Client: The target is a bacterial lipoyl-binding domain-containing protein: MPNTVIKMPQLGESVAEGTIGRWLKKPGDRVERDEPLVEIQTDKVNAEVPSPVAGILQQILLPEGTTASVKTDMAIIGDESPDAASPPSASDAPGAQGPEGTTSQRTPLRRRR

My starting antibody Fv is: VH: DVQLKQSGPGLVQPSQSLSITCTVSGFSLTNSGIHWVRQSPGKGLEWLGVILSGGETHYNAAFISRLTISKDNSKSQVFFKMNSLQANDTGIYYCGRQAYAIGLDYWGQGTSVTVSS VL: DIQMTQTTSSLSASLGDRVTISCRASQDIRSYLNWYQQKPDGTVKLLIYYASRLASGVPSRFSGSGSGTDYSLTISNLEQEDIATYFCQQGYQFPLTFGGGTKLEIK

Consultant: Nothing here is measured; all structures and binding effects are computed predictions.

Client: Round one is HC F27Y + LC Y92Q, numbering the heavy (HC) and light (LC) chains each sequentially. Is binding up, down or flat?

Consultant: HC Phe27 has no stable contact, while LC Tyr92 rests against target Glu64 and hydrogen-bonds to it. Predicted binding is flat, so the starting design remains the baseline. Glutamine loses the packing but keeps the hydrogen bonding, which may suffice here.

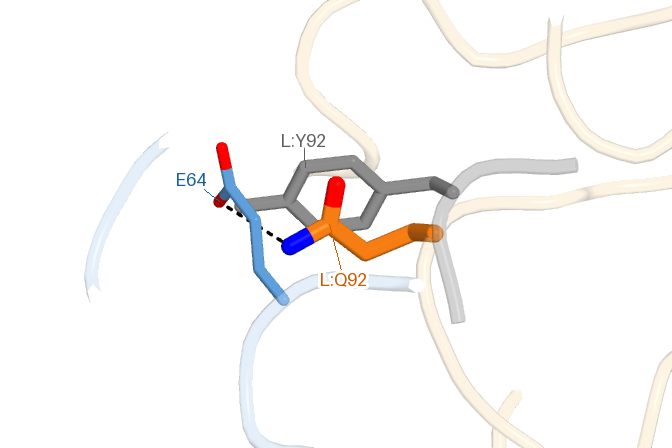
LC Y92Q beside target Glu64, with the old side chain gray, the new one orange and the target blue. Here and below, any dashes link polar atoms that lie close in one sampled model; a bond that most other predictions lack is treated as absent in the text.

Client: Should HC S53F + HC I102Y bind worse than the baseline?

Consultant: HC Ser53 hydrogen-bonds to target Asp73, and HC Ile102 lies along target Ile60, Leu61, Leu62 and Pro63. Yes, it is predicted to be far worse. No reliable pose emerges; the rings may crowd the interface, but neither can be blamed individually.

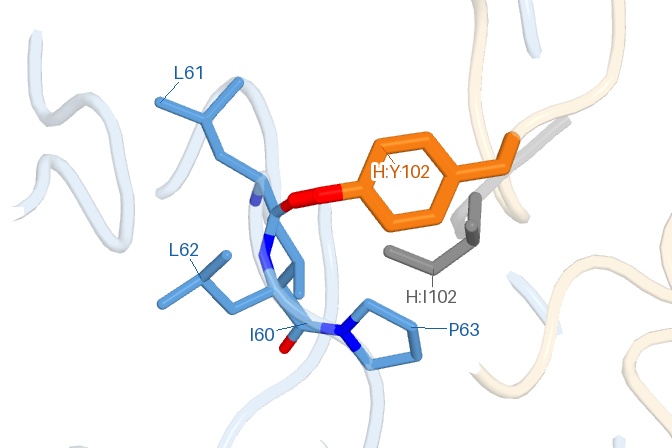
HC I102Y with target Ile60 through Pro63.

Client: Is HC G33F worth synthesizing for tighter binding?

Consultant: HC Gly33 makes no lasting contact. Likely yes: predicted binding improves, and this becomes the baseline. In a different pose, phenylalanine meets target Leu61 and Leu62, probably covering hydrophobic surface that glycine cannot.

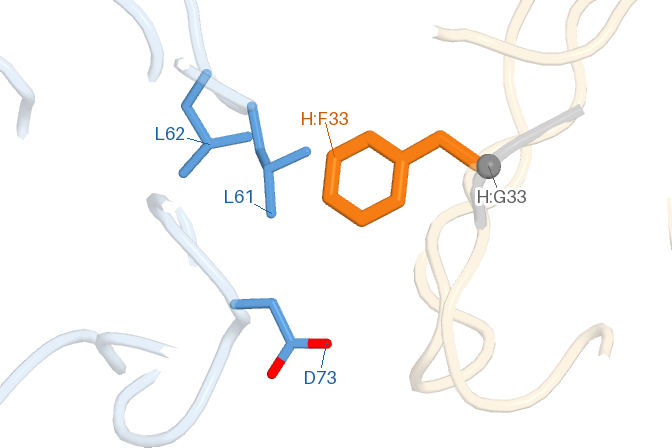
HC G33F with target Leu61, Leu62 and Asp73.

Client: Would HC E56W hurt binding?

Consultant: HC Glu56 hydrogen-bonds to target Ser69 and Thr72. Yes, it's predicted to hurt badly. Tryptophan instead lies against target Glu17, Thr67, Ala68 and Ser69, and HC His58 gains contact with that threonine. Packing apparently cannot replace a carboxylate's bonds to these hydroxyl and backbone groups.

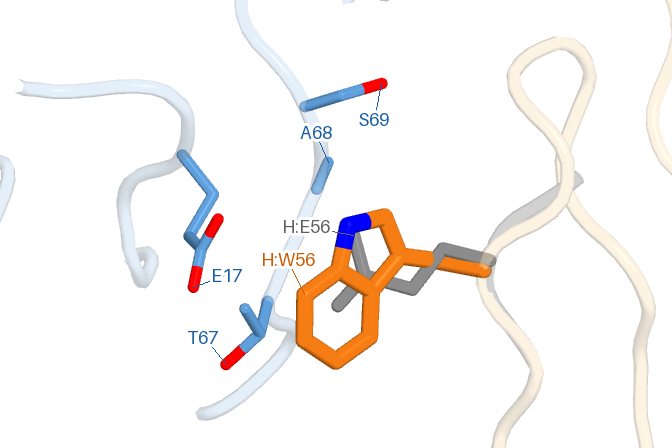
HC E56W with target Glu17, Thr67, Ala68 and Ser69.

Client: Up, down or flat after HC Y100L + LC Y92W?

Consultant: HC Tyr100 bonds backbone to backbone with target Ile60, and LC Tyr92 hydrogen-bonds to target Glu64. Down, in the prediction. The pose changes, with leucine against target Gln59 and Pro82 and tryptophan against target Glu64. Losing the hydrogen bonds may be the cost, though the two changes aren't separated.

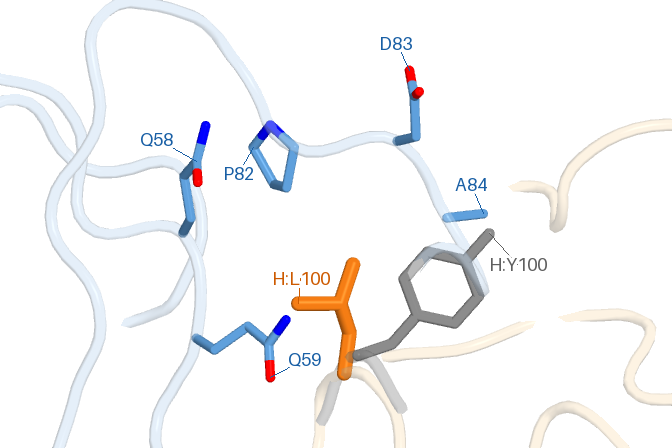
HC Y100L with target Gln58, Gln59 and Pro82 through Ala84.

Client: Should I expect weaker binding from HC Q98L + LC P95Y?

Consultant: HC Gln98 hydrogen-bonds to the backbone of target Leu61; LC Pro95 has no regular target partner. Yes, predicted binding is much weaker. There is no dependable pose to interpret. Leucine's side chain cannot make that bond, and replacing proline could reshape its loop, so either might contribute.

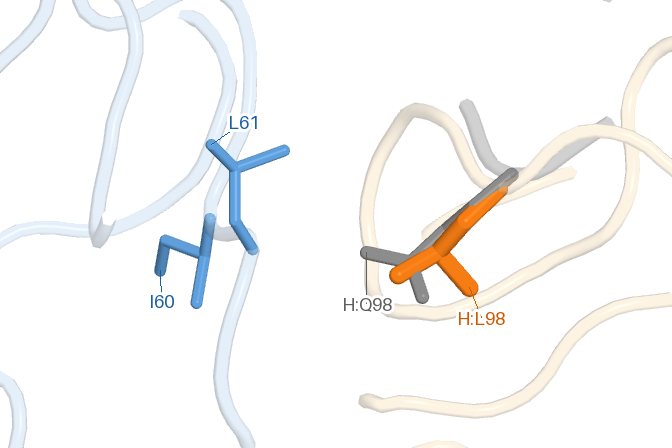
HC Q98L with target Ile60 and Leu61.

Client: Is HC G54N + HC Y100N worth making?

Consultant: HC Gly54 has no settled contact, and HC Tyr100 has its backbone bond to target Ile60. Yes, predicted binding is far better, making this the baseline. In a new pose, HC Asn54 hydrogen-bonds to target Thr72 and HC Asn100 sits against target Gln59. Small amides plausibly suit these polar neighbours, but the credit belongs to the pair.

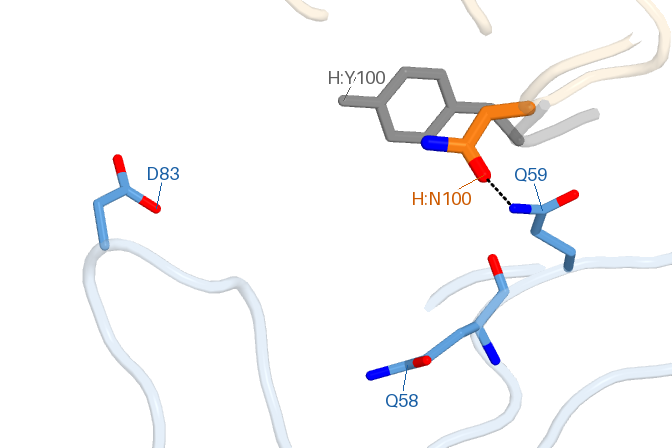
HC Y100N with target Gln58, Gln59 and Asp83.

Client: Would LC Y32F + LC Y92H weaken the hold?

Consultant: LC Tyr32 only grazes target Pro27 and Ile60; LC Tyr92 touches and hydrogen-bonds to target Glu64. No, it's predicted to help, and both changes join the baseline. LC Phe32 settles onto that proline and isoleucine, perhaps suiting them better without a hydroxyl. LC His92 keeps the packing and bonds backbone to backbone with the glutamate. The shifted pose also brings HC Ile102 onto target Leu62 and LC Arg30 onto target Arg22, so the gain may have several sources.

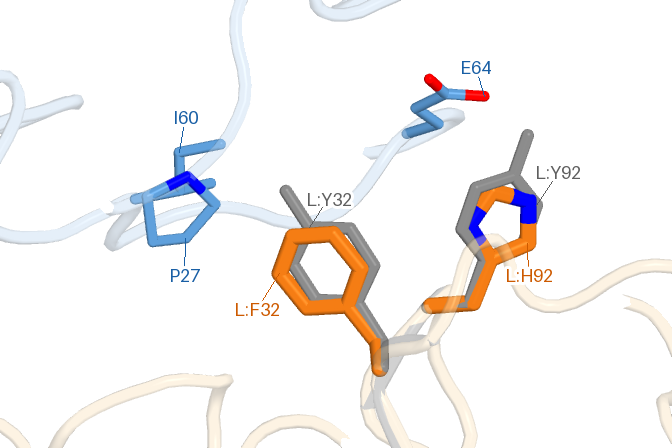
LC Y32F + LC Y92H with target Pro27, Ile60 and Glu64.

Client: Which way does binding go with HC R97H + LC Y50D?

Consultant: HC Arg97 leans on target Pro87, and LC Tyr50 on target Lys26 and Pro27. Sharply down, by prediction. In the altered pose, histidine merely brushes target Ala90, and aspartate target Pro27. Lost packing probably matters, and no salt bridge to the lysine appears in compensation.

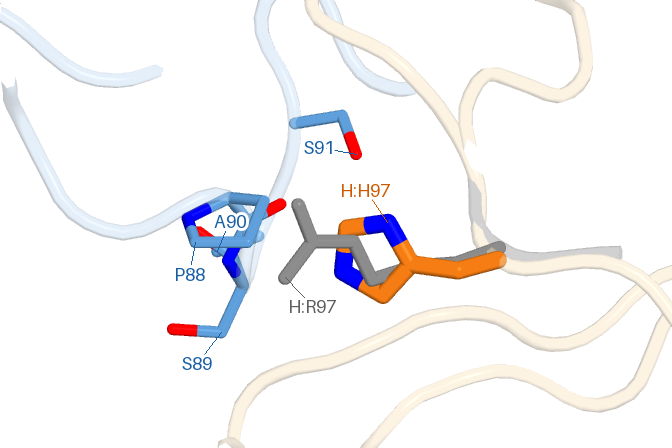
HC R97H with target Pro88 through Ser91.

Client: Should HC D105F + LC Q93V fall below the baseline?

Consultant: HC Asp105 skims target Ala85, and LC Gln93 skims target Pro63 and Glu64. Yes, modelled binding is worse. Phenylalanine finds no stable partner and valine keeps the same faint contacts, which leaves the decline largely unexplained.

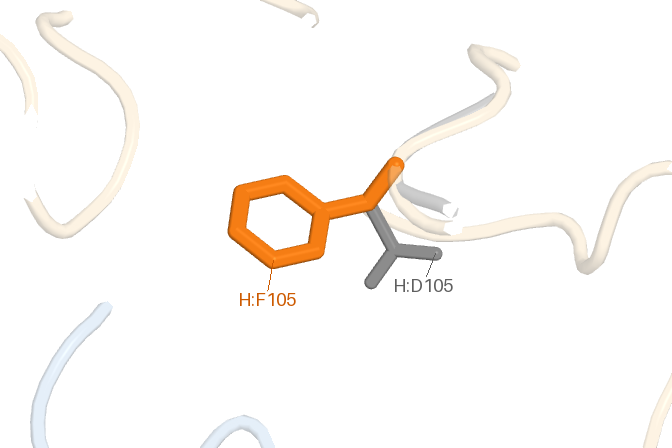
HC D105F, with no target residue near enough to draw.

Client: Does HC I102R + LC S56N merit synthesis?

Consultant: HC Ile102 rests on target Leu62 and Pro63; LC Ser56 just reaches target Ala85. Probably not; predicted binding looks unchanged, so the baseline stays. Arginine keeps target Pro63 and hydrogen-bonds to target Ile60's backbone, while asparagine meets target Ala84. However, HC Arg97, LC Arg30 and LC Phe32 each lose packing, possibly cancelling the gains.

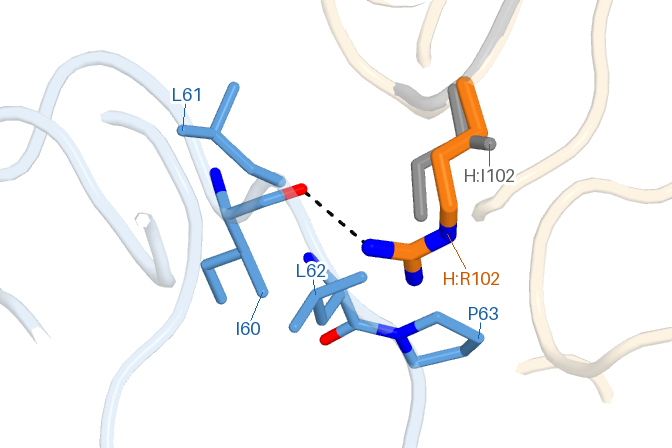
HC I102R with target Ile60 through Pro63.

Client: Would HC G26N + LC A55G do harm?

Consultant: HC Gly26 lightly touches target Ala90 and Asp92; LC Ala55 has no persistent contact. No real effect is predicted, and the baseline holds. Asparagine makes no stable contact, and the new glycine grazes target Ala85. Both sites seem peripheral, although HC Leu52 and HC Arg97 lose packing.

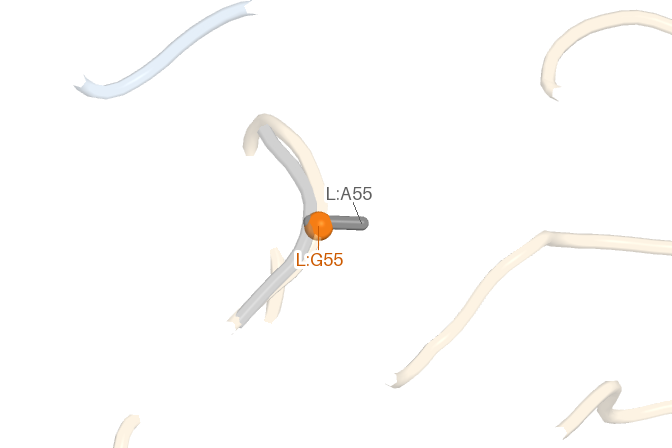
LC A55G, with no target residue within drawing range.

Client: Up, down or flat for HC F27Y + LC Q93P?

Consultant: HC Phe27 now lies against target Ala90, and LC Gln93 brushes target Pro63 and Glu64. Predicted binding is far down. The pose changes, tyrosine loses the alanine contact, and proline presses on target Pro63. HC F27Y is tolerated in round one, so proline may be distorting its loop, but the different baseline leaves that uncertain.

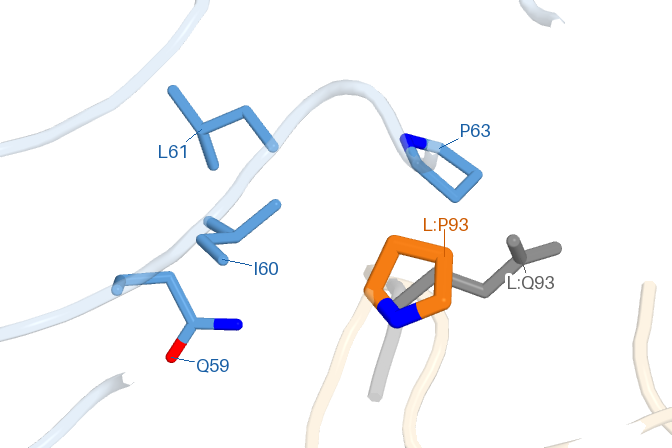
LC Q93P with target Gln59, Ile60, Leu61 and Pro63.

Client: Should LC L54P bind worse than the baseline?

Consultant: LC Leu54 has no steady hold on the target. No, predicted binding is about the same, and the baseline stands. Proline has no hold either, which may explain the tolerance, though LC Arg30 loses its packing against target Arg22.

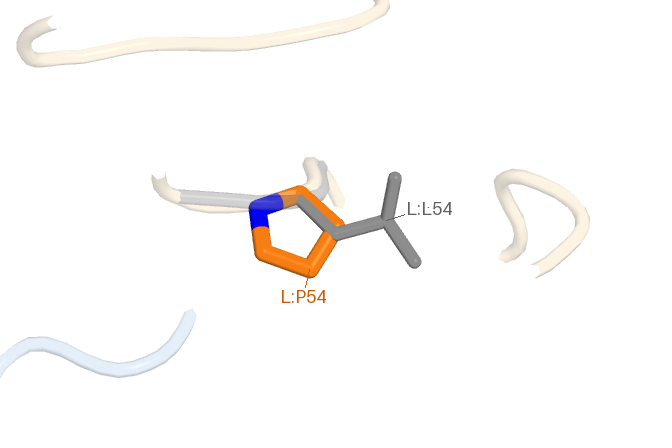
LC L54P, with no target residue close enough to show.

Client: Is HC H58G + LC H92Y worth synthesizing?

Consultant: HC His58 grazes target Thr66 and Thr67; LC His92 has packing and a backbone bond with target Glu64. No, it is expected to bind far worse. In a different pose, glycine faintly touches target Leu109. Tyrosine still touches and hydrogen-bonds to the glutamate, but without the backbone pairing. That loss or glycine's flexibility could be responsible.

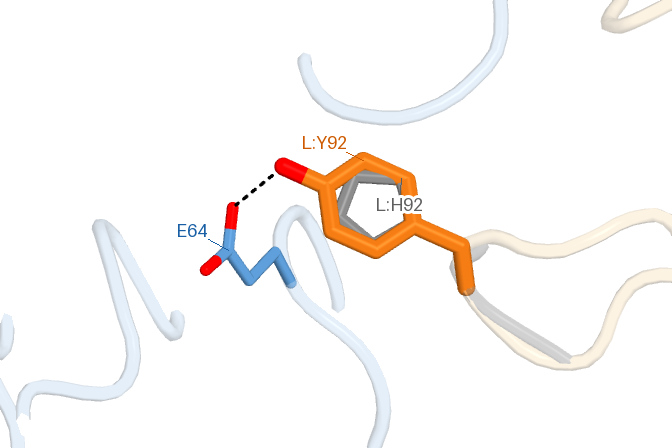
LC H92Y with target Glu64.

Client: Which design comes out best?

Consultant: The one carrying HC G33F + HC G54N + HC Y100N + LC Y32F + LC Y92H. Its interface is modelled with confidence, and it is predicted to bind far better than the start: VH: DVQLKQSGPGLVQPSQSLSITCTVSGFSLTNSFIHWVRQSPGKGLEWLGVILSNGETHYNAAFISRLTISKDNSKSQVFFKMNSLQANDTGIYYCGRQANAIGLDYWGQGTSVTVSS VL: DIQMTQTTSSLSASLGDRVTISCRASQDIRSFLNWYQQKPDGTVKLLIYYASRLASGVPSRFSGSGSGTDYSLTISNLEQEDIATYFCQQGHQFPLTFGGGTKLEIK

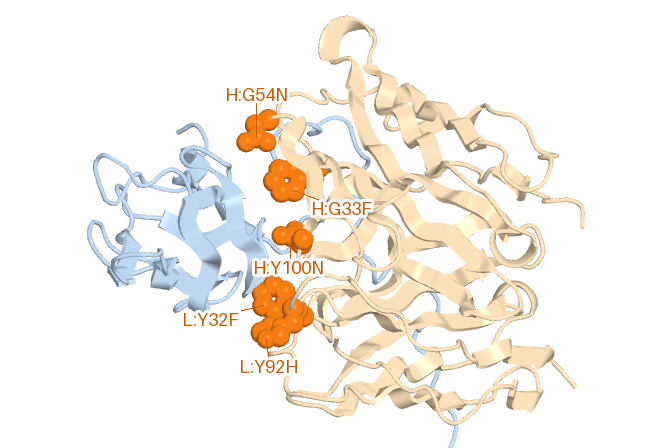
The final complex, with the target pale blue, the binder pale orange and the changed side chains as orange spheres.

Client: What does this target want from a binder?

Consultant: The predictions favor hydrophobic cover over the target's Ile60 to Pro63 stretch, supplied by HC Phe33, HC Leu52, HC Ile102, LC Phe32 and LC Phe94. Only HC Phe33 has its benefit isolated.

Around that patch, they favor polar partners: HC Ser53, HC Asn54 and HC Glu56 for target Asp73, Thr72 and Ser69, HC Gln98 for target Leu61's backbone, and a small amide at HC position 100 beside target Gln59. Target Glu64 takes a salt bridge from LC Arg30 and a backbone bond from LC His92, while LC Tyr50 lays a ring against target Lys26 and Pro27.

They disfavor trading hydrogen bonds for bulk, most clearly at HC Glu56. Paired changes also caution against large rings at HC positions 53 and 102, shortening HC Arg97 and LC Tyr50, and assuming that lightly contacting residues such as LC Gln93 or HC His58 are free to change.